# Nanobody swaps against an AbiEi antitoxin domain protein

The target is an AbiEi antitoxin C-terminal domain-containing protein from the Microgenomates group.

Target sequence: MENDLILQLYKKPETVFSIHEISQIFPSISLESLRDRLYYFTKAGKIKHPHHGIYTKETYSPLELANKIYTPSYISLETVLSLGGMVFQHYERIFAVSYLTRSITVEEAKIQYRRIRKDILTNMEGIEPKTGHFIASLERAFLDAVYIYKNYHFDNLSVLNWEKTHEIMEIYKSAILEKRVDWYYKQFKEDYNEH

Starting nanobody, numbered sequentially along the chain: QVQLVESGGALVQPGGSLRLSCAASGFTSSISSMRWYRQAPGKEREWVAGILTKNGYTSYEDSVKGRFTISRDDARNTVYLQMNSLKPEDTAVYYCAAASAEELDTDGLGFYWGQGTQVTVSS

Predicted starting complex, target first:
Amino acid sequence: MENDLILQLYKKPETVFSIHEISQIFPSISLESLRDRLYYFTKAGKIKHPHHGIYTKETYSPLELANKIYTPSYISLETVLSLGGMVFQHYERIFAVSYLTRSITVEEAKIQYRRIRKDILTNMEGIEPKTGHFIASLERAFLDAVYIYKNYHFDNLSVLNWEKTHEIMEIYKSAILEKRVDWYYKQFKEDYNEH
Amino acid sequence: QVQLVESGGALVQPGGSLRLSCAASGFTSSISSMRWYRQAPGKEREWVAGILTKNGYTSYEDSVKGRFTISRDDARNTVYLQMNSLKPEDTAVYYCAAASAEELDTDGLGFYWGQGTQVTVSS
């Protein structure tokens, strides 16, 4: 029974699990009994317990960690912007969007959450499901940044798909966002015309 | 498999020049940008310059604009940083990095780093 729980978790491609997810995998085990077993396995070094209600394999993805600590959430902002080449600054911090603004550190993972309006947060337009987490497309991350930060400097606007950006923008229902995006679009057109 | 190797770091007088090189190997066609970062002792790593693979677009941190030039030699799969008018505050370990948006997965953050090369500008 105990070895079966650990074997089942390690067979999954995910590396980070909430207590609620584990309880759904093993519905016949009471939550009280499950907590006792997870405590035992943690002490035995078979899993890690780096945060309240969060259990992990020995090696785990910090992106999954960010997605599981506060839910709903998705990876966005500077994490996506930097990887996609809109911002060249490197951040060790992982940036996510959720229902609250908070900075946390869990082991070596530094995570910054930024609050966004609930109807935007729960809309999956431009959000990609991955193994164990959700991540914004470059266009969705751009819109999140413009919406949340208001005035933000991007190093390179030419990597955006502007048609897709305008399509996703509609979920925000924000005339102010539309004006900001139009300003960036005009900057992009001016830069392109110089070449 | 993927490898970035920097070279060209040295001790230089203020006002001098250096050219850093970063040779890339083991990459397929998935790199979106090549970048230079630097880290001074006790400070966080900071971006210096970047170049997009697709269109050659370059960008620079404000304090190095007009002094540093990033370039790429596709035939040699090498990225360069020409550093002119060097100042003591440019003293740092310089890192080459490659970013790939297509390589983002559950275990990776999509960045690949070289080992670094030391640049020292003595006053």
């Amino acid at each position: 029974m105990e070895n079966d729980l650990i074997l089942q978790l390690y067979k999954k491609p995910e590396t980070v699990f909430s207590i609620h997810e584990i309880s759904q995998i093993f519905p016949s085990i009471s939550l009280e009994s499950l907590r006792d077993r997870l405590y035992y396995f943690t002490k035995a070094g078979k899993i890690k317990h780096p945060h309240h209600g969060i259990y992990t394999k020995e090696t785990y993805s910090p992106l999954e960690l960010a997605n599981k600590i506060y839910t709903p959430s998705y990876i966005s902002l500077e994490t996506v912007l930097s990887l996609g080449g809109m911002v060249f600054q490197h951040y060790e911090r992982i940036f996510a969007v959720s229902y609250l603004t908070r900075s946390i550190t869990v082991e070596e993972a530094k995570i910054q959450y930024r609050r966004i309006r609930k109807d935007i947060l729960t809309n999956m337009e431009g959000i990609e499901p991955k193994t164990g987490h959700f991540i914004a497309s470059l266009e969705r991350a751009f819109l999140d940044a413009v919406y949340i930060y208001k005035n933000y400097h991007f190093d390179n606007l030419s990597v955006l798909n502007w048609e897709k950006t305008h399509e996703i923008m509609e979920i925000y229902k924000s005339a102010i966002l539309e004006k900001r995006v139009d300003w960036y679009y005009k900057q992009f057109k001016e830069d392109y015309n110089e070449h | 498999q993927v490898q970035l190797v920097e070279s060209g770091g040295a001790l230089v007088q203020p006002g001098g020049s250096l050219r850093l090189s970063c040779a890339a190997s083991g990459f397929t066609s998935s790199i979106s940008s090549m970048r230079w970062y630097r880290q001074a002792p006790g400070k966080e790593r900071e971006w210096v310059a970047g170049i997009l693979t697709k269109n050659g677009y370059t960008s620079y941190e404000d304090s190095v604009k007009g002094r540093f030039t990033i370039s790429r030699d596709d035939a040699r799969n090498t990225v360069y940083l020409q550093m002119n008018s060097l100042k003591p505050e440019d003293t740092a370990v310089y890192y080459c990095a490659a970013a790939s948006a297509e390589e983002l997965d559950t275990d990776g953050l999509g960045f690949y780093w070289g080992q670094g090369t030391q640049v020292t500008v003595s006053s």

All structures and binding effects here are predicted by computer, not measured in a laboratory.

## Tyr57Phe and Ala101Leu

In the starting binder, our first reference, Tyr57 in CDR2 rests on target Asn156 and hydrogen-bonds to the Asp155 backbone. Ala101 in CDR3 grazes target Leu83. Would Tyr57Phe with Ala101Leu make the binder better?

Probably, yes: predicted binding improves greatly, and this design becomes the reference. Phe57 keeps the Asn156 contact without the hydrogen bond, while Leu101 settles against target Val80 and Leu83. Binder Asp105 also gains a hydrogen bond to target His133. Better hydrophobic coverage is a plausible cause, though the swaps cannot be separated here.

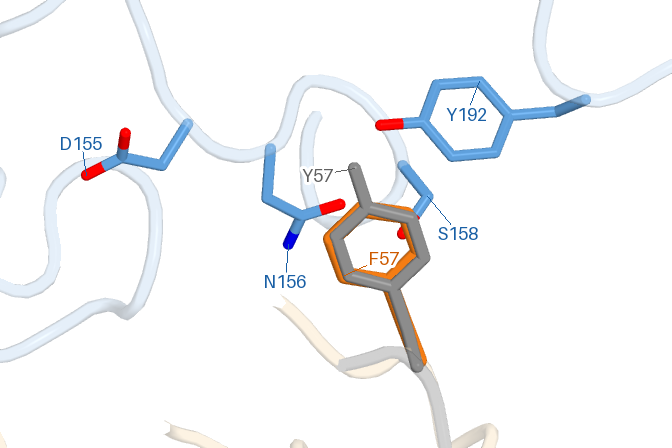
Tyr57Phe, with the old side chain gray, the new one orange, and target Asp155, Asn156, Ser158 and Tyr192 blue. In every panel, a dashed line is a polar contact in that particular model; some don't hold up in repeat predictions, and the text doesn't count them.

## Asp105Glu and Gly110Arg

In CDR3, Asp105 hydrogen-bonds to target His133, and Gly110 brushes target Leu83. Would Asp105Glu with Gly110Arg count as affinity maturation?

No, predicted affinity erodes sharply, and the reference stands. No reliable bound arrangement emerges, so contacts cannot explain the loss. Arginine may crowd the loop, or the longer glutamate may fit poorly.

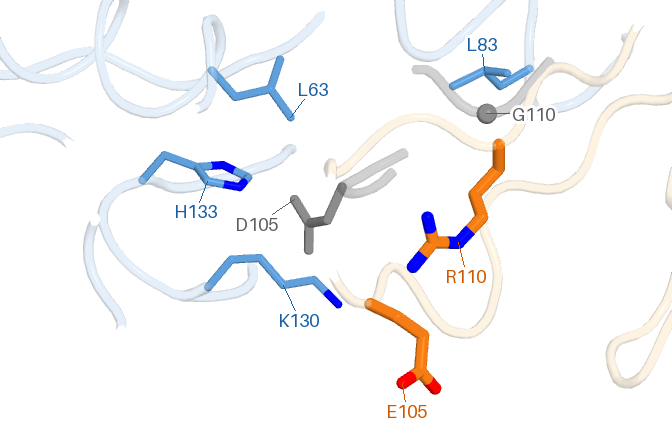
Asp105Glu and Gly110Arg, overlaid on the reference pose, with target Leu63, Leu83, Lys130 and His133.

## Arg35Asn and Ala99Trp

Arg35 in CDR1 lies against target Phe88 and hydrogen-bonds to the Ser82 side chain and the backbones of both residues. Ala99 in CDR3 touches target Leu83. Is Arg35Asn with Ala99Trp positive, negative or null for affinity?

Strongly negative, by prediction, so neither swap is kept. The binder cannot be placed with confidence. Asparagine is probably too short to replace arginine's bonds, and tryptophan may overfill alanine's space; either could be responsible.

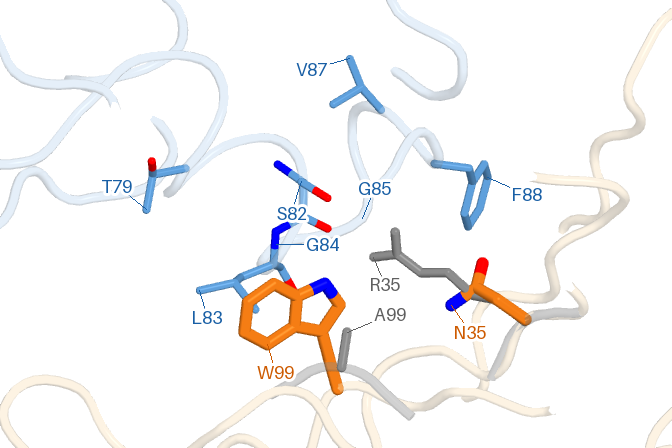
Arg35Asn and Ala99Trp, overlaid on the reference pose, with target residues including Ser82, Leu83 and Phe88.

## Ser32Asn and Leu109Ile

Ser32 in CDR1 hydrogen-bonds to the target's Leu83 backbone, while Leu109 in CDR3 meets target Pro62, Leu63 and Ile94. How do Ser32Asn and Leu109Ile look for binding?

Unremarkable, with predicted binding about unchanged, and the reference stays. Asn32 trades the hydrogen bond for contact with target Gly84, and Ile109 keeps Pro62 and Leu63 but loses Ile94. Binder Asp105 also loses its bond to target His133. These contacts may be dispensable, or their loss may be offset elsewhere.

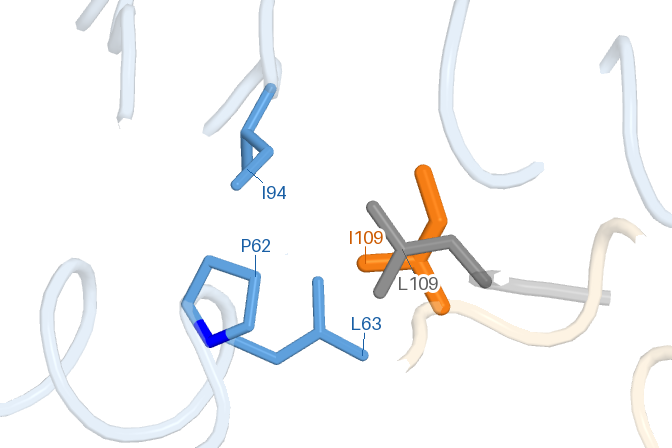
Leu109Ile beside target Pro62, Leu63 and Ile94.

## Leu101Gln

Binder Leu101 sits against target Val80 and Leu83. Does Leu101Gln push affinity up or down?

Down, the prediction says, so leucine stays. Gln101 finds no lasting target contact, and binder Arg35 and Asn55 lose hydrogen bonds to target Phe88 and Ser158, respectively. Glutamine is similar to leucine in size, which suggests that its polarity is what suits this greasy helix surface poorly.

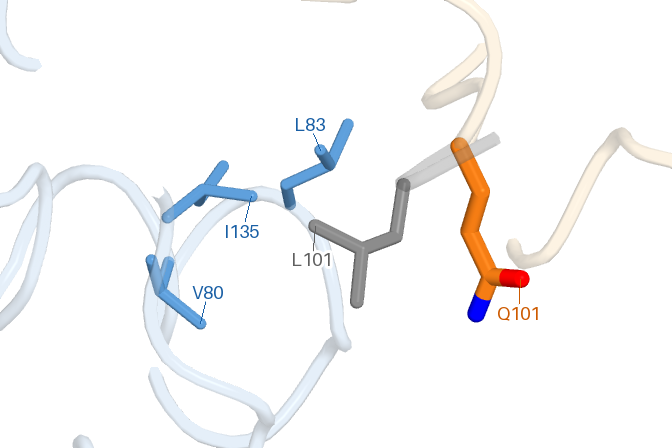
Leu101Gln with target Val80, Leu83 and Ile135.

## Leu52Lys

Leu52 in CDR2 leans on target Gly85 and Phe88. Would Leu52Lys make the binder better?

Probably not; it is predicted to be far worse and is dropped. No dependable complex emerges to inspect. A likely reason is the cost of partly burying a positive charge, which would otherwise be surrounded by water.

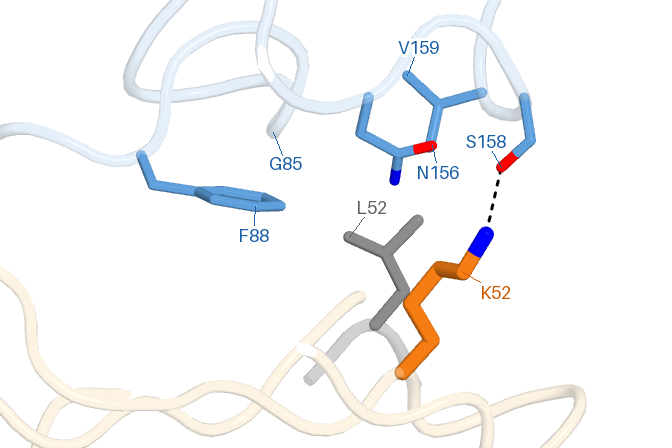
Leu52Lys with target Gly85, Phe88, Asn156, Ser158 and Val159.

## Glu103Leu

Glu103 in CDR3 has no persistent contact with the target. Would Glu103Leu be an affinity-maturing change?

Yes, predicted affinity rises, and this design becomes the reference. Leu103 makes no lasting contact either, so the contacts do not explain the gain. An effect on loop shape or overall charge is possible.

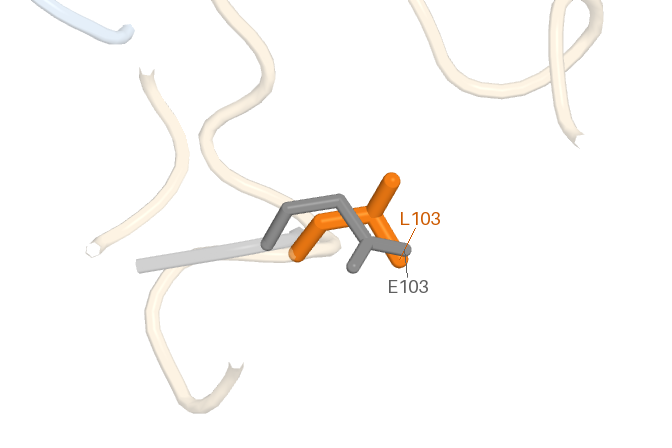
Glu103Leu, with no target residue near enough to draw.

## Leu103Arg and Asp105Pro

Binder Leu103 has no regular target partner, whereas Asp105 hydrogen-bonds to target His133. Should Leu103Arg with Asp105Pro be rated positive, negative or null?

Negative, most likely, with a large predicted loss, and the reference holds. Neither new residue engages the target steadily. The His133 bond disappears, as does binder Arg35's bond to the target's Ser82 side chain. Proline may distort CDR3 by restricting its backbone, but arginine could also contribute.

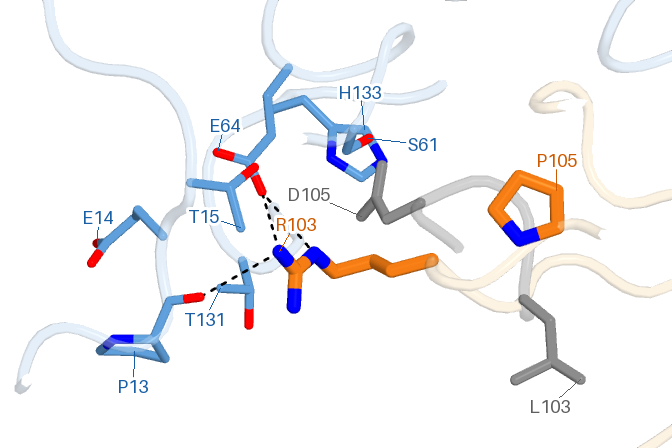
Leu103Arg and Asp105Pro, with the old binder overlaid on the new pose, near target residues including Glu14, Glu64 and His133.

## Ser32Asp

Binder Ser32 still hydrogen-bonds to the backbone of target Leu83. Which way does Ser32Asp move affinity?

Up, by prediction, making this the reference. Asp32 only skims Leu83, while binder Leu104 gains contact with target Thr79. The serine's bond appears unnecessary. The benefit may come from a small shift in seating, since the local contacts offer no clear explanation.

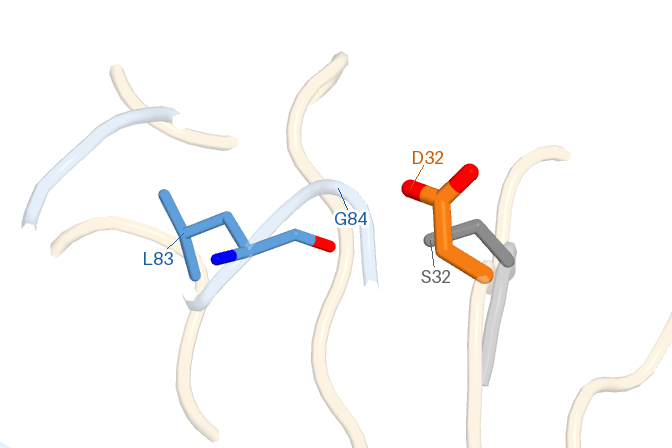
Ser32Asp beside target Leu83 and Gly84.

## Gly50Ala and Leu52Ser

In CDR2, Gly50 scarcely reaches target Phe88, while Leu52 covers target Gly85 and Phe88. How does Gly50Ala with Leu52Ser look for binding?

Promising: modelled binding improves, and both swaps enter the reference. Ala50 now presses on Phe88, Ser52 lightly touches target Asn156 and Val159, and binder Asp32 meets target Gly84. Alanine's methyl group may take over the packing that leucine gives up, although neither swap is tested alone.

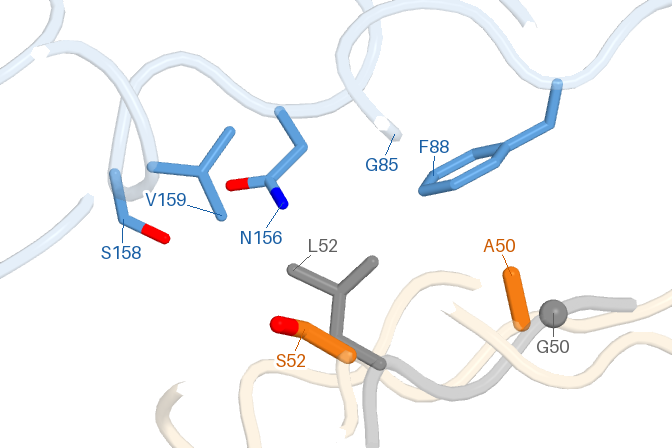
Gly50Ala and Leu52Ser with target Gly85, Phe88, Asn156, Ser158 and Val159.

## Phe57Tyr and Leu101Ala

Binder Phe57 rests on target Asn156, and Leu101 spans target Val80, Leu83 and Gly84. Would Phe57Tyr with Leu101Ala, restoring both starting residues, improve the binder?

Probably not; predicted binding is much worse, and both swaps are discarded. Tyr57 keeps Asn156, adds target Ser158 and hydrogen-bonds to target Tyr192, but Ala101 retains only Leu83. Binder Ala99 and Leu104 also lose contacts with the same helix. Reduced helix coverage is a plausible cause, despite tyrosine's added contacts.

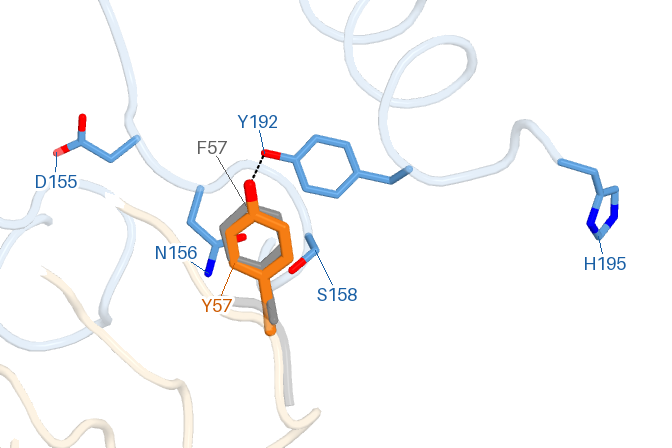
Phe57Tyr with target Asp155, Asn156, Ser158, Tyr192 and His195.

## Leu101Phe

The reference's Leu101 again covers target Val80, Leu83 and Gly84. Would Leu101Phe mature affinity?

No, it erodes computed affinity, so leucine remains. Phe101 holds Val80 and Leu83 and reaches target Ile135, but gives up Gly84. Binder Asp32 and Leu104 lose touch with target Gly84 and Thr79, respectively. The rigid ring may nudge its neighbors away, suggesting that shape matters here as well as hydrophobicity.

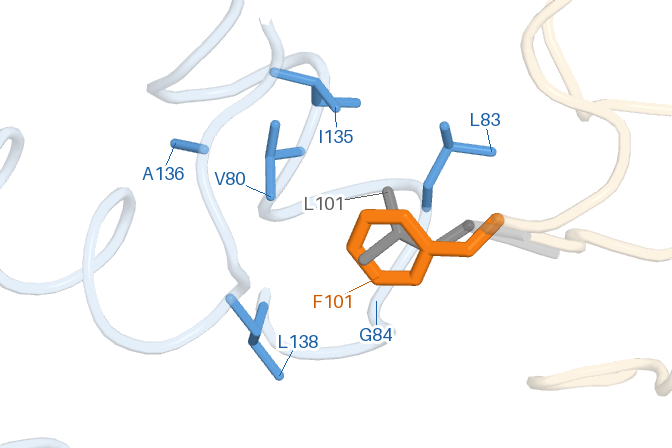
Leu101Phe among target residues including Val80, Leu83, Gly84 and Ile135.

## Ser52Met

Binder Ser52 makes only glancing contact with target Asn156 and Val159. Is Ser52Met positive, negative or null for affinity?

Null, most likely: the prediction hardly moves, and serine stays. Met52 lies against target Gly85 and Phe88, as leucine did, while binder Asp32 loses target Gly84. With Ala50 present, extra packing from position 52 seems to bring little net benefit.

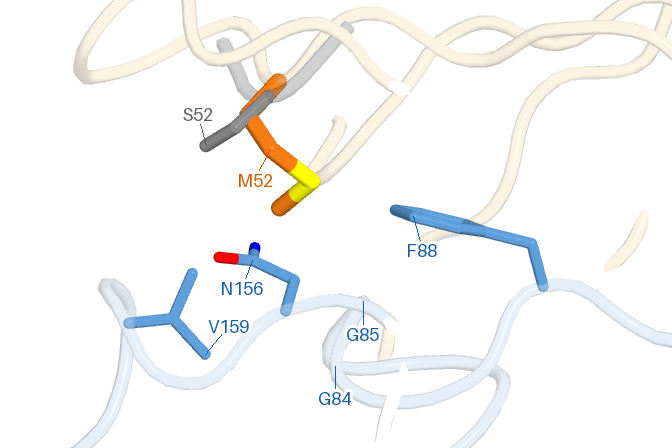
Ser52Met with target Gly84, Gly85, Phe88, Asn156 and Val159.

## Ser52Val and Phe57Tyr

Binder Ser52 grazes target Asn156 and Val159, and Phe57 sits on that same asparagine. Does Ser52Val with Phe57Tyr push affinity up or down?

Neither direction, it seems from the prediction, and the reference is unchanged. Val52 contacts target Phe88, while Tyr57 keeps Asn156 and hydrogen-bonds to the target's Asp155 backbone. Unless these swaps cancel out, either aromatic residue serves at 57. That points, without proof, to position 101 as the main driver when 57 and 101 change together.

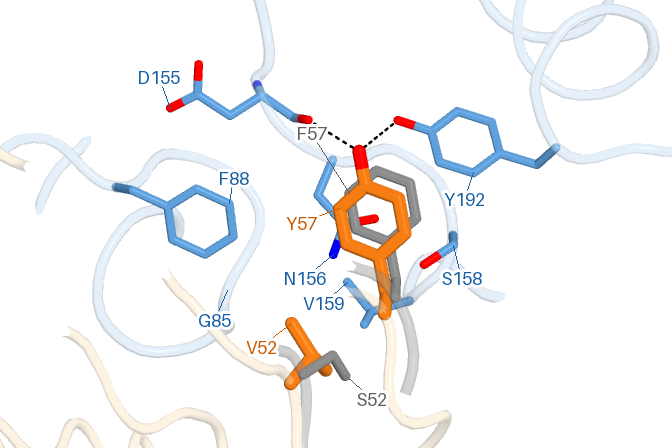
Ser52Val and Phe57Tyr with target residues including Phe88, Asp155, Asn156 and Val159.

## Phe57Leu and Gly110Asp

Binder Phe57 contacts target Asn156, and Gly110 just reaches target Leu83. How do Phe57Leu and Gly110Asp look for binding?

Poor; predicted binding deteriorates greatly, and neither swap is kept. Leu57 leaves Asn156 for target Tyr192, Asp110 has no stable target contact, and binder Asp32 and Leu104 lose contacts on the helix. Removing the ring, or replacing a flexible glycine with a charged residue, could account for the loss.

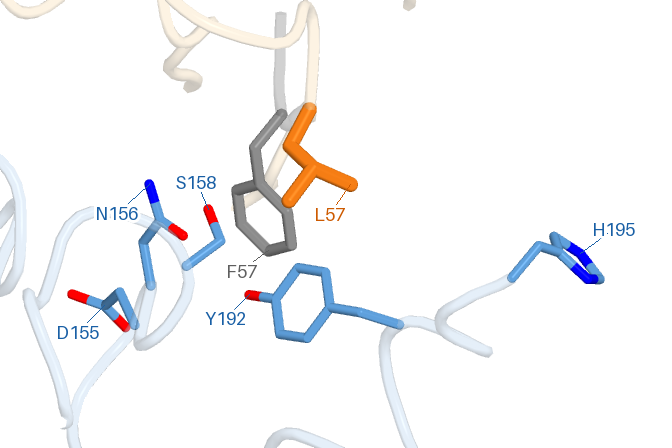
Phe57Leu with target Asp155, Asn156, Ser158, Tyr192 and His195.

## Ser32Asp, Gly50Ala, Leu52Ser, Tyr57Phe, Ala101Leu and Glu103Leu together

The best design carries these six swaps. It is predicted to bind far better than the start, with a confidently modelled interface.

Final sequence: QVQLVESGGALVQPGGSLRLSCAASGFTSSIDSMRWYRQAPGKEREWVAAISTKNGFTSYEDSVKGRFTISRDDARNTVYLQMNSLKPEDTAVYYCAAASLELLDTDGLGFYWGQGTQVTVSS

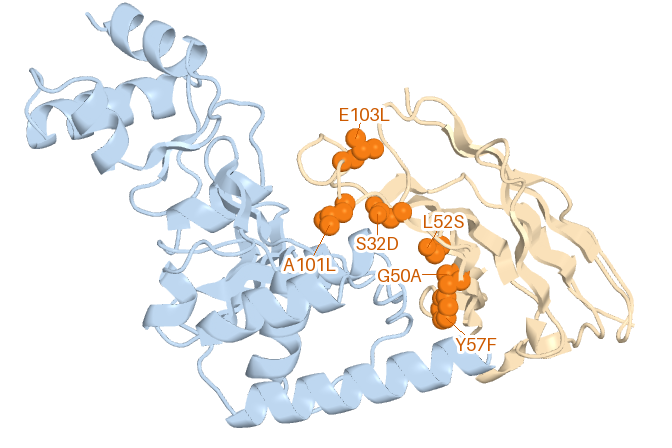
The final complex, with the target pale blue, the binder pale orange and side chains that differ from the start as orange spheres.

## What this target wants from a binder

The predictions favor hydrophobic coverage of the target helix around Val80 and Leu83, supplied by binder Ala99, Leu101, Leu104 and Phe111. Leucine is the best residue tried at 101: glutamine appears too polar, phenylalanine too bulky and alanine probably too small.

They also favor enclosing target Phe88 with binder Arg35, Trp47, Ala50 and Ser59. Binder Arg35 and Tyr37 hydrogen-bond to the target backbone, while Tyr37, Phe111 and Trp113 meet target His90. Elsewhere, an aromatic residue at binder position 57 suits target Asn156, binder Asn55 and Asp105 bond to target Ser158 and His133, and binder Leu109 covers target Pro62 and Leu63.

On the binder, Asp32 and Leu103 are favored for unclear reasons, and position 52 accepts several uncharged side chains. The predictions argue against lysine there. They also disfavor replacing Arg35, Asp105 or Gly110, or introducing Leu57, Trp99 or Arg103, though each of these last warnings rests on paired swaps.